# Fitting a minibinder to a tetratricopeptide repeat protein

This site asks a binder to cover greasy side chains on several helices while accommodating the aspartates beside them. Burying nonpolar surface is generally favorable, but burying a charge without a partner is costly. The target is a tetratricopeptide repeat protein from Planctomycetota, and the binder is a 91-residue helical minibinder.

Target sequence: MPGASEARMTDTSKEHYLRGLALFGEQKHVEAIEEYRKALELEPDDADVLLALATAQMNAGLLDDAVTSGKRVVELDGDDPFGHTSLSMIYMRKGMIEEAEKEQATARMLSWKRELAQNPDAPPPSGAIDVVQ

Starting binder: MRRLRERFREIIRKLIVAIAKGEKPNREIAREAFYIYSRLSDDMDASGLRALVIFALNVIRRFSDQLDPEAFDEIESELEELLEEVEEEEE

A model of the two together, with the target as the first chain:
């Protein structure tokens, strides 16, 4: 049992994630998606893996799947600008300009909000958005 | 501008590979790499790209202990060369 198949059946979620990263960097997007899905089978609510999955799906041209994954990232961590940035890019690729601009504005506002917690004098992001206290 | 944006994507993909090969990769640097990759738009102008390249330089320098030293040196050098090219495009 321990000697089976050079251990792919024993891969952790982290191992699948790292393998997916390497495949993505090599532009092997379909293969990267497969590894990310295996990581999510083991850890379904891993926002880092979902972000990587959405990015790989977008680069593979699987834009509807990318929207689903990107929305899931935002559901899991809606106060983190990373998911909103990713979703904005996916919407832009789909030609959904208004949705993309909304997500980009949200990401900029969230980034500024985090910066204000560390530096109260941080300037607001560029663009026409209302600052919410 | 398209060539410079594609060059930047290539550099960030190299960064992602370097992170994947790290002995104990920190998820935070991987998230930053995907953030940078997602921020780059197909129509980003030279001013936007310059800011993003500078941000990428700051990220790899902050997390330099997460990268093989040779990979860090290569990626930093490539980003610095790209920054010079982008600044020339702004002129």
């Amino acid at each position: 049992m321990p000697g089976a198949s050079e251990a792919r059946m024993t891969d952790t979620s982290k191992e699948h994630y790292l393998r997916g990263l390497a495949l993505f960097g090599e532009q092997k997007h379909v293969e990267a998606i497969e590894e990310y899905r295996k990581a999510l089978e083991l850890e379904p609510d891993d926002a880092d893996v979902l972000l990587a999955l959405a990015t790989a799906q977008m680069n593979a041209g699987l834009l509807d799947d990318a929207v689903t994954s990107g929305k899931r990232v935002v559901e899991l961590d809606g106060d983190d600008p990373f998911g909103h940035t990713s979703l904005s890019m996916i919407y832009m690729r789909k030609g959904m300009i208004e949705e993309a601009e909304k997500e980009q504005a949200t990401a900029r506002m969230l980034s500024w909000k985090r910066e204000l917690a560390q530096n109260p004098d941080a300037p607001p992001p560029s663009g026409a958005i209302d600052v919410v206290q | 501008m398209r060539r410079l944006r594609e060059r930047f994507r290539e550099i960030i993909r190299k960064l992602i590979v370097a992170i994947a090969k790290g002995e104990k990769p920190n998820r935070e640097i991987a998230r930053e790499a995907f953030y940078i990759y997602s921020r780059l738009s197909d129509d980003m102008d030279a001013s936007g790209l310059r800011a993003l390249v500078i941000f990428a330089l700051n990220v790899i320098r902050r997390f330099s202990d997460q990268l093989d030293p040779e990979a860090f040196d290569e990626i930093e050098s490539e980003l610095e060369e790209l920054l010079e090219e982008v600044e020339e495009e702004e002129e």

All structures here, and all verdicts on whether binding rises, falls or holds, are computed rather than measured. Each design edits the template, meaning the best binder so far.

## The aspartates and the target's first helix

R31Y replaces an arginine in binder helix 2 that lies against target Asp48 and Phe82 and forms salt bridges with Asp48 and Asp80. Following this edit, predicted binding is greatly reduced, and the template stands. No reliable bound arrangement emerges, so new contacts cannot be described. A neutral tyrosine presumably cannot stand in for a positive charge between two carboxylates.

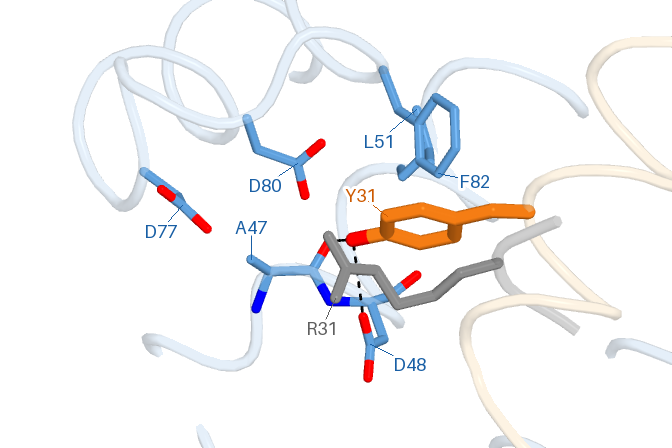
R31Y near target Asp48, Asp80 and Phe82, with the old side chain gray, the new one orange and target residues blue. In every panel, a dashed line is a polar contact in that particular model; only those that persist from model to model count as bonds in the text.

P25F alters the loop before binder helix 2, where proline touches only target Leu18. Against the template, the variant is predicted to bind tighter, and it becomes the new template. Phe25 reaches target Lys14, Tyr17, Leu18 and Leu21, while binder Ser41 picks up target Met89. The larger ring plausibly covers more nonpolar surface.

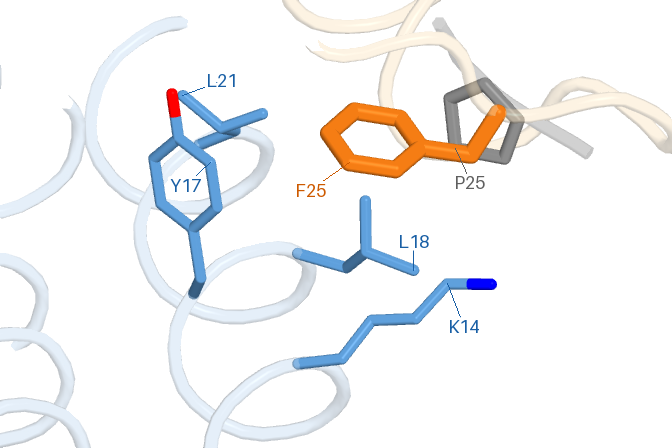
P25F beside target Lys14, Tyr17, Leu18 and Leu21.

## The central hydrophobic surface

E32Y and F34L come together in helix 2. Glu32 only grazes target Phe82, whereas Phe34 rests on target Leu21, Phe24, Leu51, Ala52 and Thr55. Predicted binding improves greatly, and both edits are carried forward. Tyr32 settles against Phe82, and Leu34 keeps Leu21, Phe24 and Ala52. Binder Tyr37 and Ser38 lose hydrogen bonds to target Asn59 and Ser86. Removing an acid near Phe82 may help, as may a better fit for leucine, but the two effects cannot be separated.

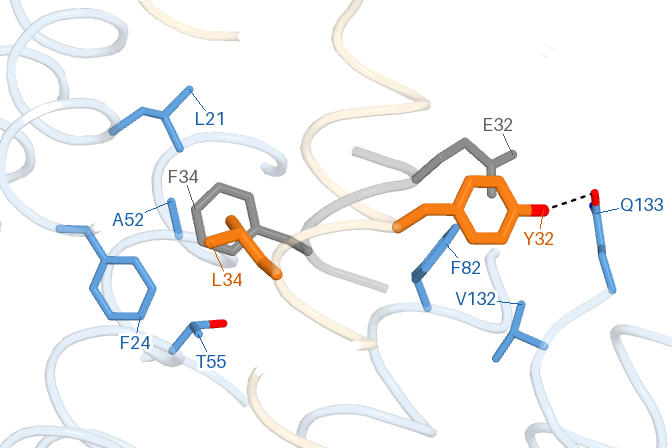
E32Y and F34L with target Leu21, Phe24, Ala52, Thr55 and Phe82.

Y37F removes the hydroxyl from a helix 2 ring that leans on target Phe24. One would expect this variant to bind about as tightly as the template, which keeps Tyr37. Phenylalanine makes the same contact, suggesting that the hydroxyl adds little.

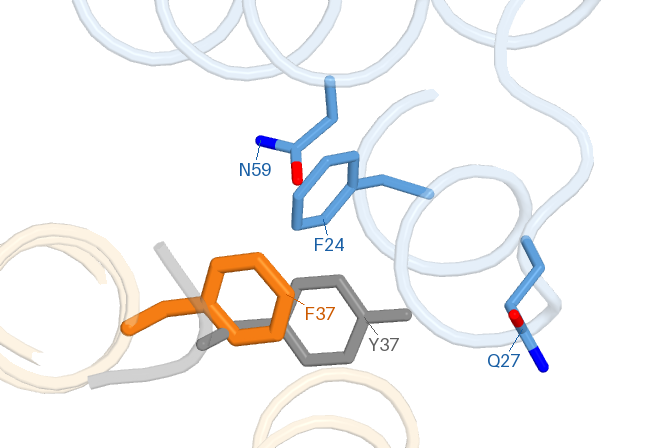
Y37F near target Phe24, Gln27 and Asn59.

## The binder's loop and second and third helices

The next design pairs F25P with F55L. Phe25 spans target Lys14, Tyr17, Leu18 and Leu21, while Phe55, in binder helix 3, has no lasting target contact. Together the edits leave predicted affinity about the same, so neither is kept. Pro25 touches only Leu18, and Leu55 finds no steady partner. The contacts do not explain why giving up the ring at 25 costs so little. Its value may depend on the rest of the binder.

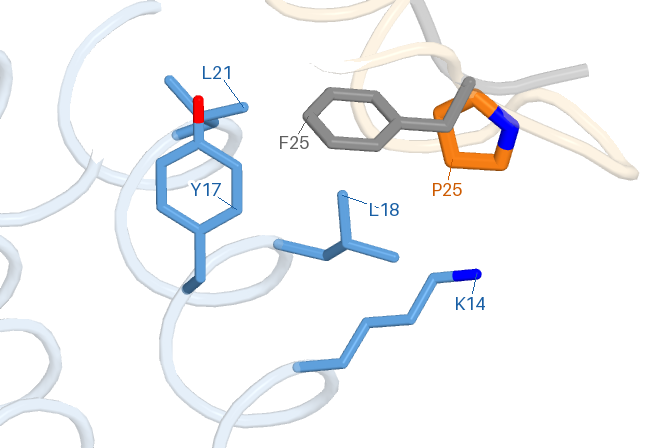
F25P beside target Lys14, Tyr17, Leu18 and Leu21.

F55M changes that unengaged helix 3 phenylalanine alone. This binder is modelled to bind about as strongly as the template, which is retained. Methionine also makes no persistent contact, which probably explains the indifference.

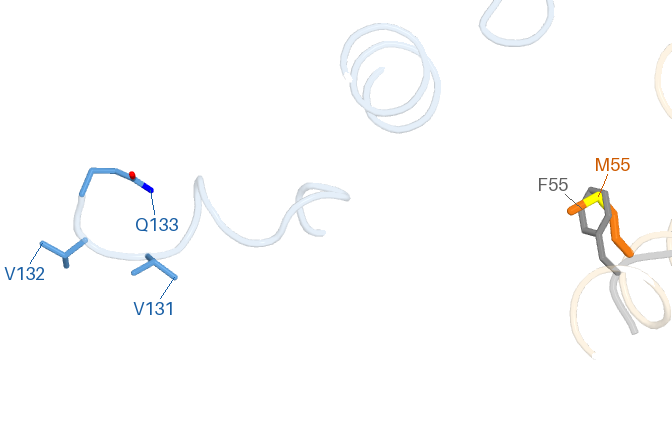
F55M near target Val131, Val132 and Gln133.

Y35W enlarges a helix 2 ring that sits on target Phe82 and Thr85. Following the edit, predicted binding is essentially unaltered, and Tyr35 stays. Tryptophan gives up Phe82 but hydrogen-bonds to Thr85 and packs against it and Met89, apparently an even trade.

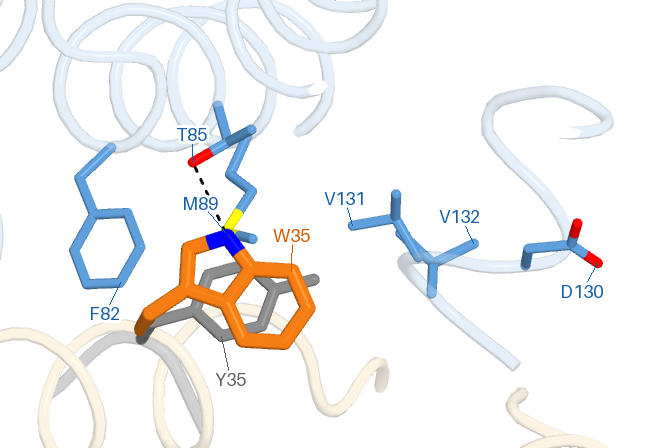
Y35W among target Phe82, Thr85, Met89 and Asp130.

F55I puts a branched side chain in place of Phe55, which still lacks a steady partner. Variant and template are predicted to bind about the same, so the template stands. Isoleucine does not engage the target either. At this stage, position 55 seems to accept varied hydrophobic shapes.

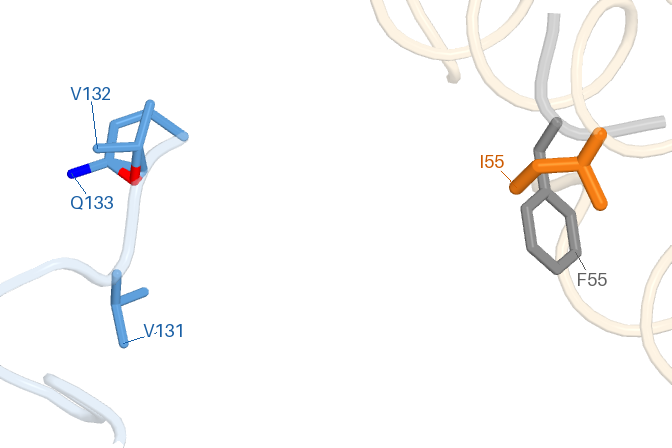
F55I near target Val131, Val132 and Gln133.

Y32W returns to the helix 2 tyrosine that rests on target Phe82. Here predicted binding holds, and the edit is set aside. Tryptophan meets the same Phe82, so its extra surface seems to bring no advantage.

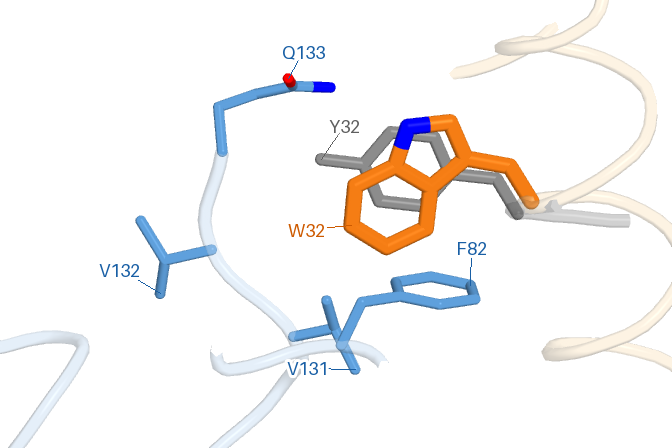
Y32W with target Phe82, Val131, Val132 and Gln133.

## Binder helix 1 and target Phe82

R13M and A20V both fall in binder helix 1, where Arg13 lies against target Gly25 and Gln27, and Ala20 against target Leu21 and Ala22. One would expect this variant to bind more weakly than the template, and it is dropped. Met13 trades Gln27 for Phe24, Val20 keeps alanine's partners, and binder Arg31 loses its salt bridge to target Asp80. Losing a polar side chain at 13 or crowding at 20 could be responsible.

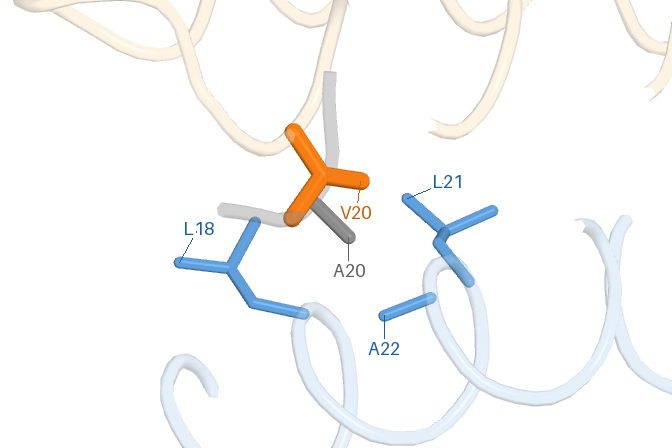
A20V beside target Leu18, Leu21 and Ala22.

Y32M replaces the ring against target Phe82 with a flexible chain. The change does not appreciably alter predicted affinity, and Tyr32 remains. Methionine also packs against Phe82, suggesting that this contact needs nonpolar surface but not necessarily an aromatic ring.

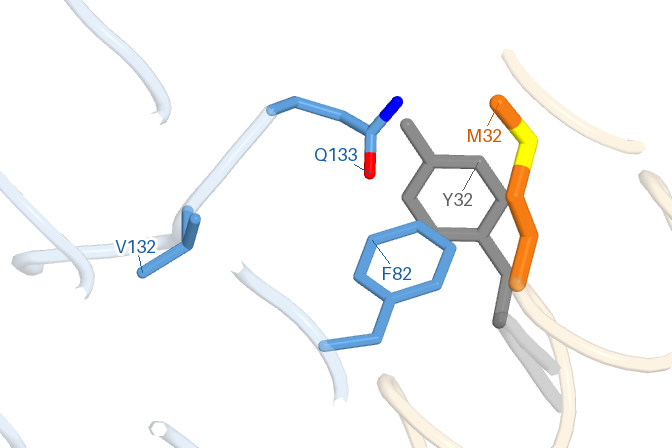
Y32M with target Phe82, Val132 and Gln133.

## The target's C-terminal tail

R39K swaps one positive side chain for another in helix 2, where Arg39 only brushes target Met89 and Ile129. This binder is predicted to bind more strongly and becomes the template. Lys39 lies against Met89 and forms a salt bridge with target Asp130. Binder Tyr35 now hydrogen-bonds to Asp130, including its backbone, and binder Tyr32 to the backbone of target Val132. Since the charge is unchanged, lysine's shorter, slimmer shape probably helps the tail settle against the binder.

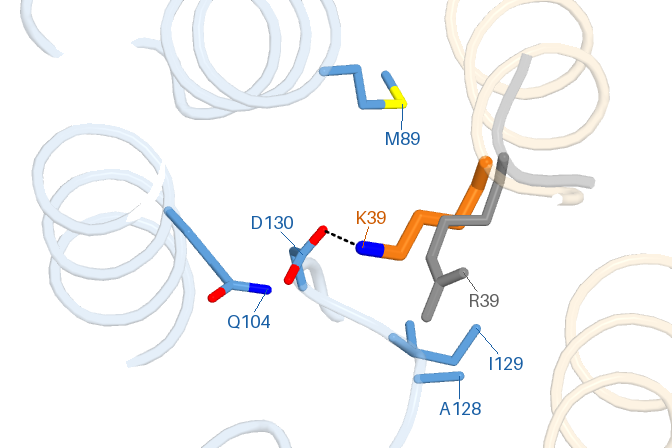
R39K near target Met89, Ile129 and Asp130.

V17F and Y32D arrive together. Val17, in helix 1, touches target Gly25, while Tyr32 contacts target Phe82 and Gln133 and hydrogen-bonds to the Val132 backbone. Following these edits, predicted binding is reduced, and both are discarded. The binder shifts on the target: Phe17 meets Ala22 and Glu26, Asp32 retains only Phe82, and binder Tyr35 loses its bond to the Asp130 backbone. Either bulk at 17 or an acid beside Phe82 could be the cause.

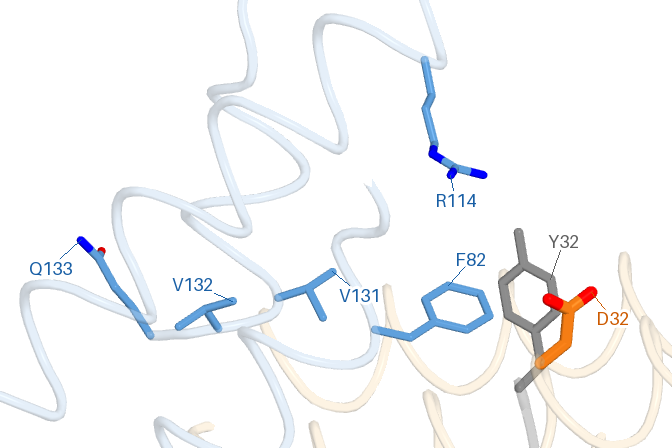
Y32D with target Phe82, Arg114, Val132 and Gln133.

## The middle and edges of the interface

L34A trims the helix 2 leucine that now contacts target Leu21, Phe24, Ala52 and Thr55. Against the template, the variant is predicted to bind far more weakly, so Leu34 stays. Alanine touches only target Leu51, and binder Ile16, Arg27 and Arg31 each lose a packing contact. A methyl group likely leaves a hollow where phenylalanine or leucine covers the hydrophobic center.

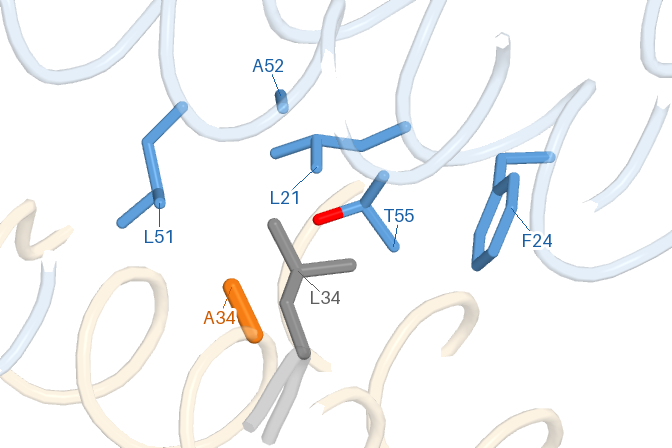
L34A among target Leu21, Phe24, Leu51, Ala52 and Thr55.

R13V shortens the helix 1 arginine that lies along target Gly25 and Gln27 and now hydrogen-bonds to Gln27. Predicted binding worsens sharply, and the template is kept. Valine reaches only Gly25, and distant contacts with the tail disappear, including the salt bridge from binder Lys39 to target Asp130. Methionine also missed Gln27, so arginine's long, polar reach may help position the whole binder.

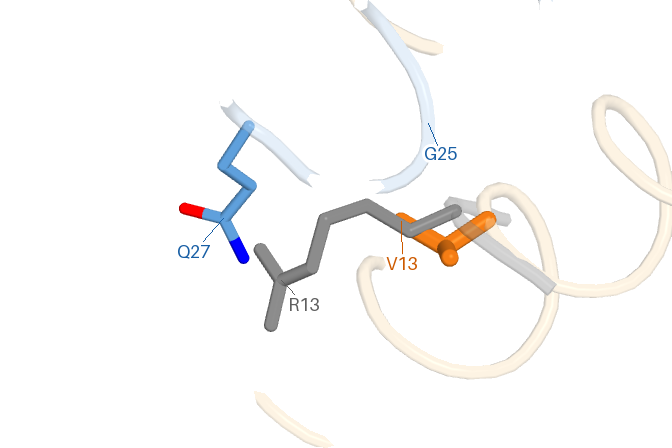
R13V beside target Gly25 and Gln27.

V59Q puts a polar side chain in helix 3, where valine just skims target Gln133. One would expect this variant to bind more weakly than the template, and it is not adopted. Gln59 has no lasting target contact, binder Tyr32 lets go of target Val132 and Gln133, and binder Tyr35 leaves target Met89. The effect looks indirect, perhaps a disturbance of the surface that receives the tail.

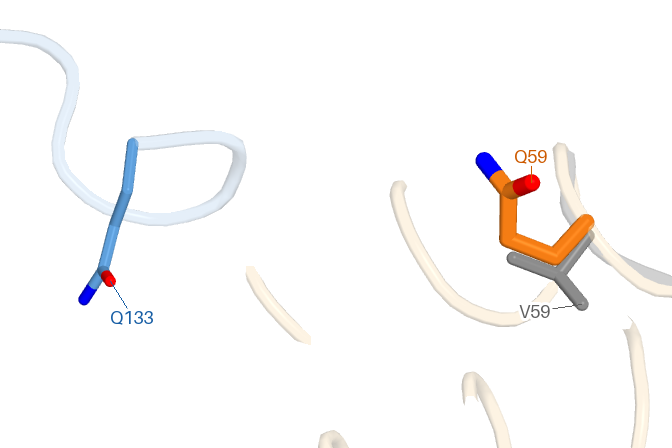
V59Q near target Gln133.

## What the target wants

The best design is the R39K template, which carries P25F, E32Y, F34L and R39K and is predicted to bind far better than the start, with a confidently modelled interface.

Final binder: MRRLRERFREIIRKLIVAIAKGEKFNREIARYALYIYSKLSDDMDASGLRALVIFALNVIRRFSDQLDPEAFDEIESELEELLEEVEEEEE

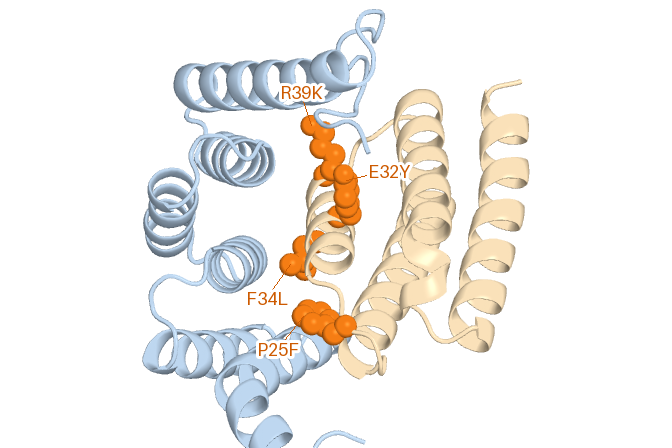
The final complex, with the target pale blue, the binder pale orange and side chains that differ from the start as orange spheres.

The predictions favor a hydrophobic center flanked by long, positive side chains. Binder position 34 needs enough nonpolar bulk to cover target Leu21, Phe24 and Ala52, and leucine serves well. Arg31 pairs with target Asp48 and Asp80, Arg13 reaches target Gln27, and Lys39 meets target Asp130. Binder Arg27 also bridges to target Asp46 and Asp48, although it is never edited.

Phenylalanine at binder position 25 helps in one setting but seems dispensable in another. Positions 32, 35, 37 and 55 tolerate the other aromatic or hydrophobic residues tried, but those comparisons precede R39K. In the final model, Tyr32, Tyr35 and Phe55 all hold the target's tail, so that freedom may no longer apply.

The predictions argue against tyrosine at 31, alanine at 34, valine at 13 and glutamine at 59. They also disfavor R13M with A20V and V17F with Y32D, though only as pairs.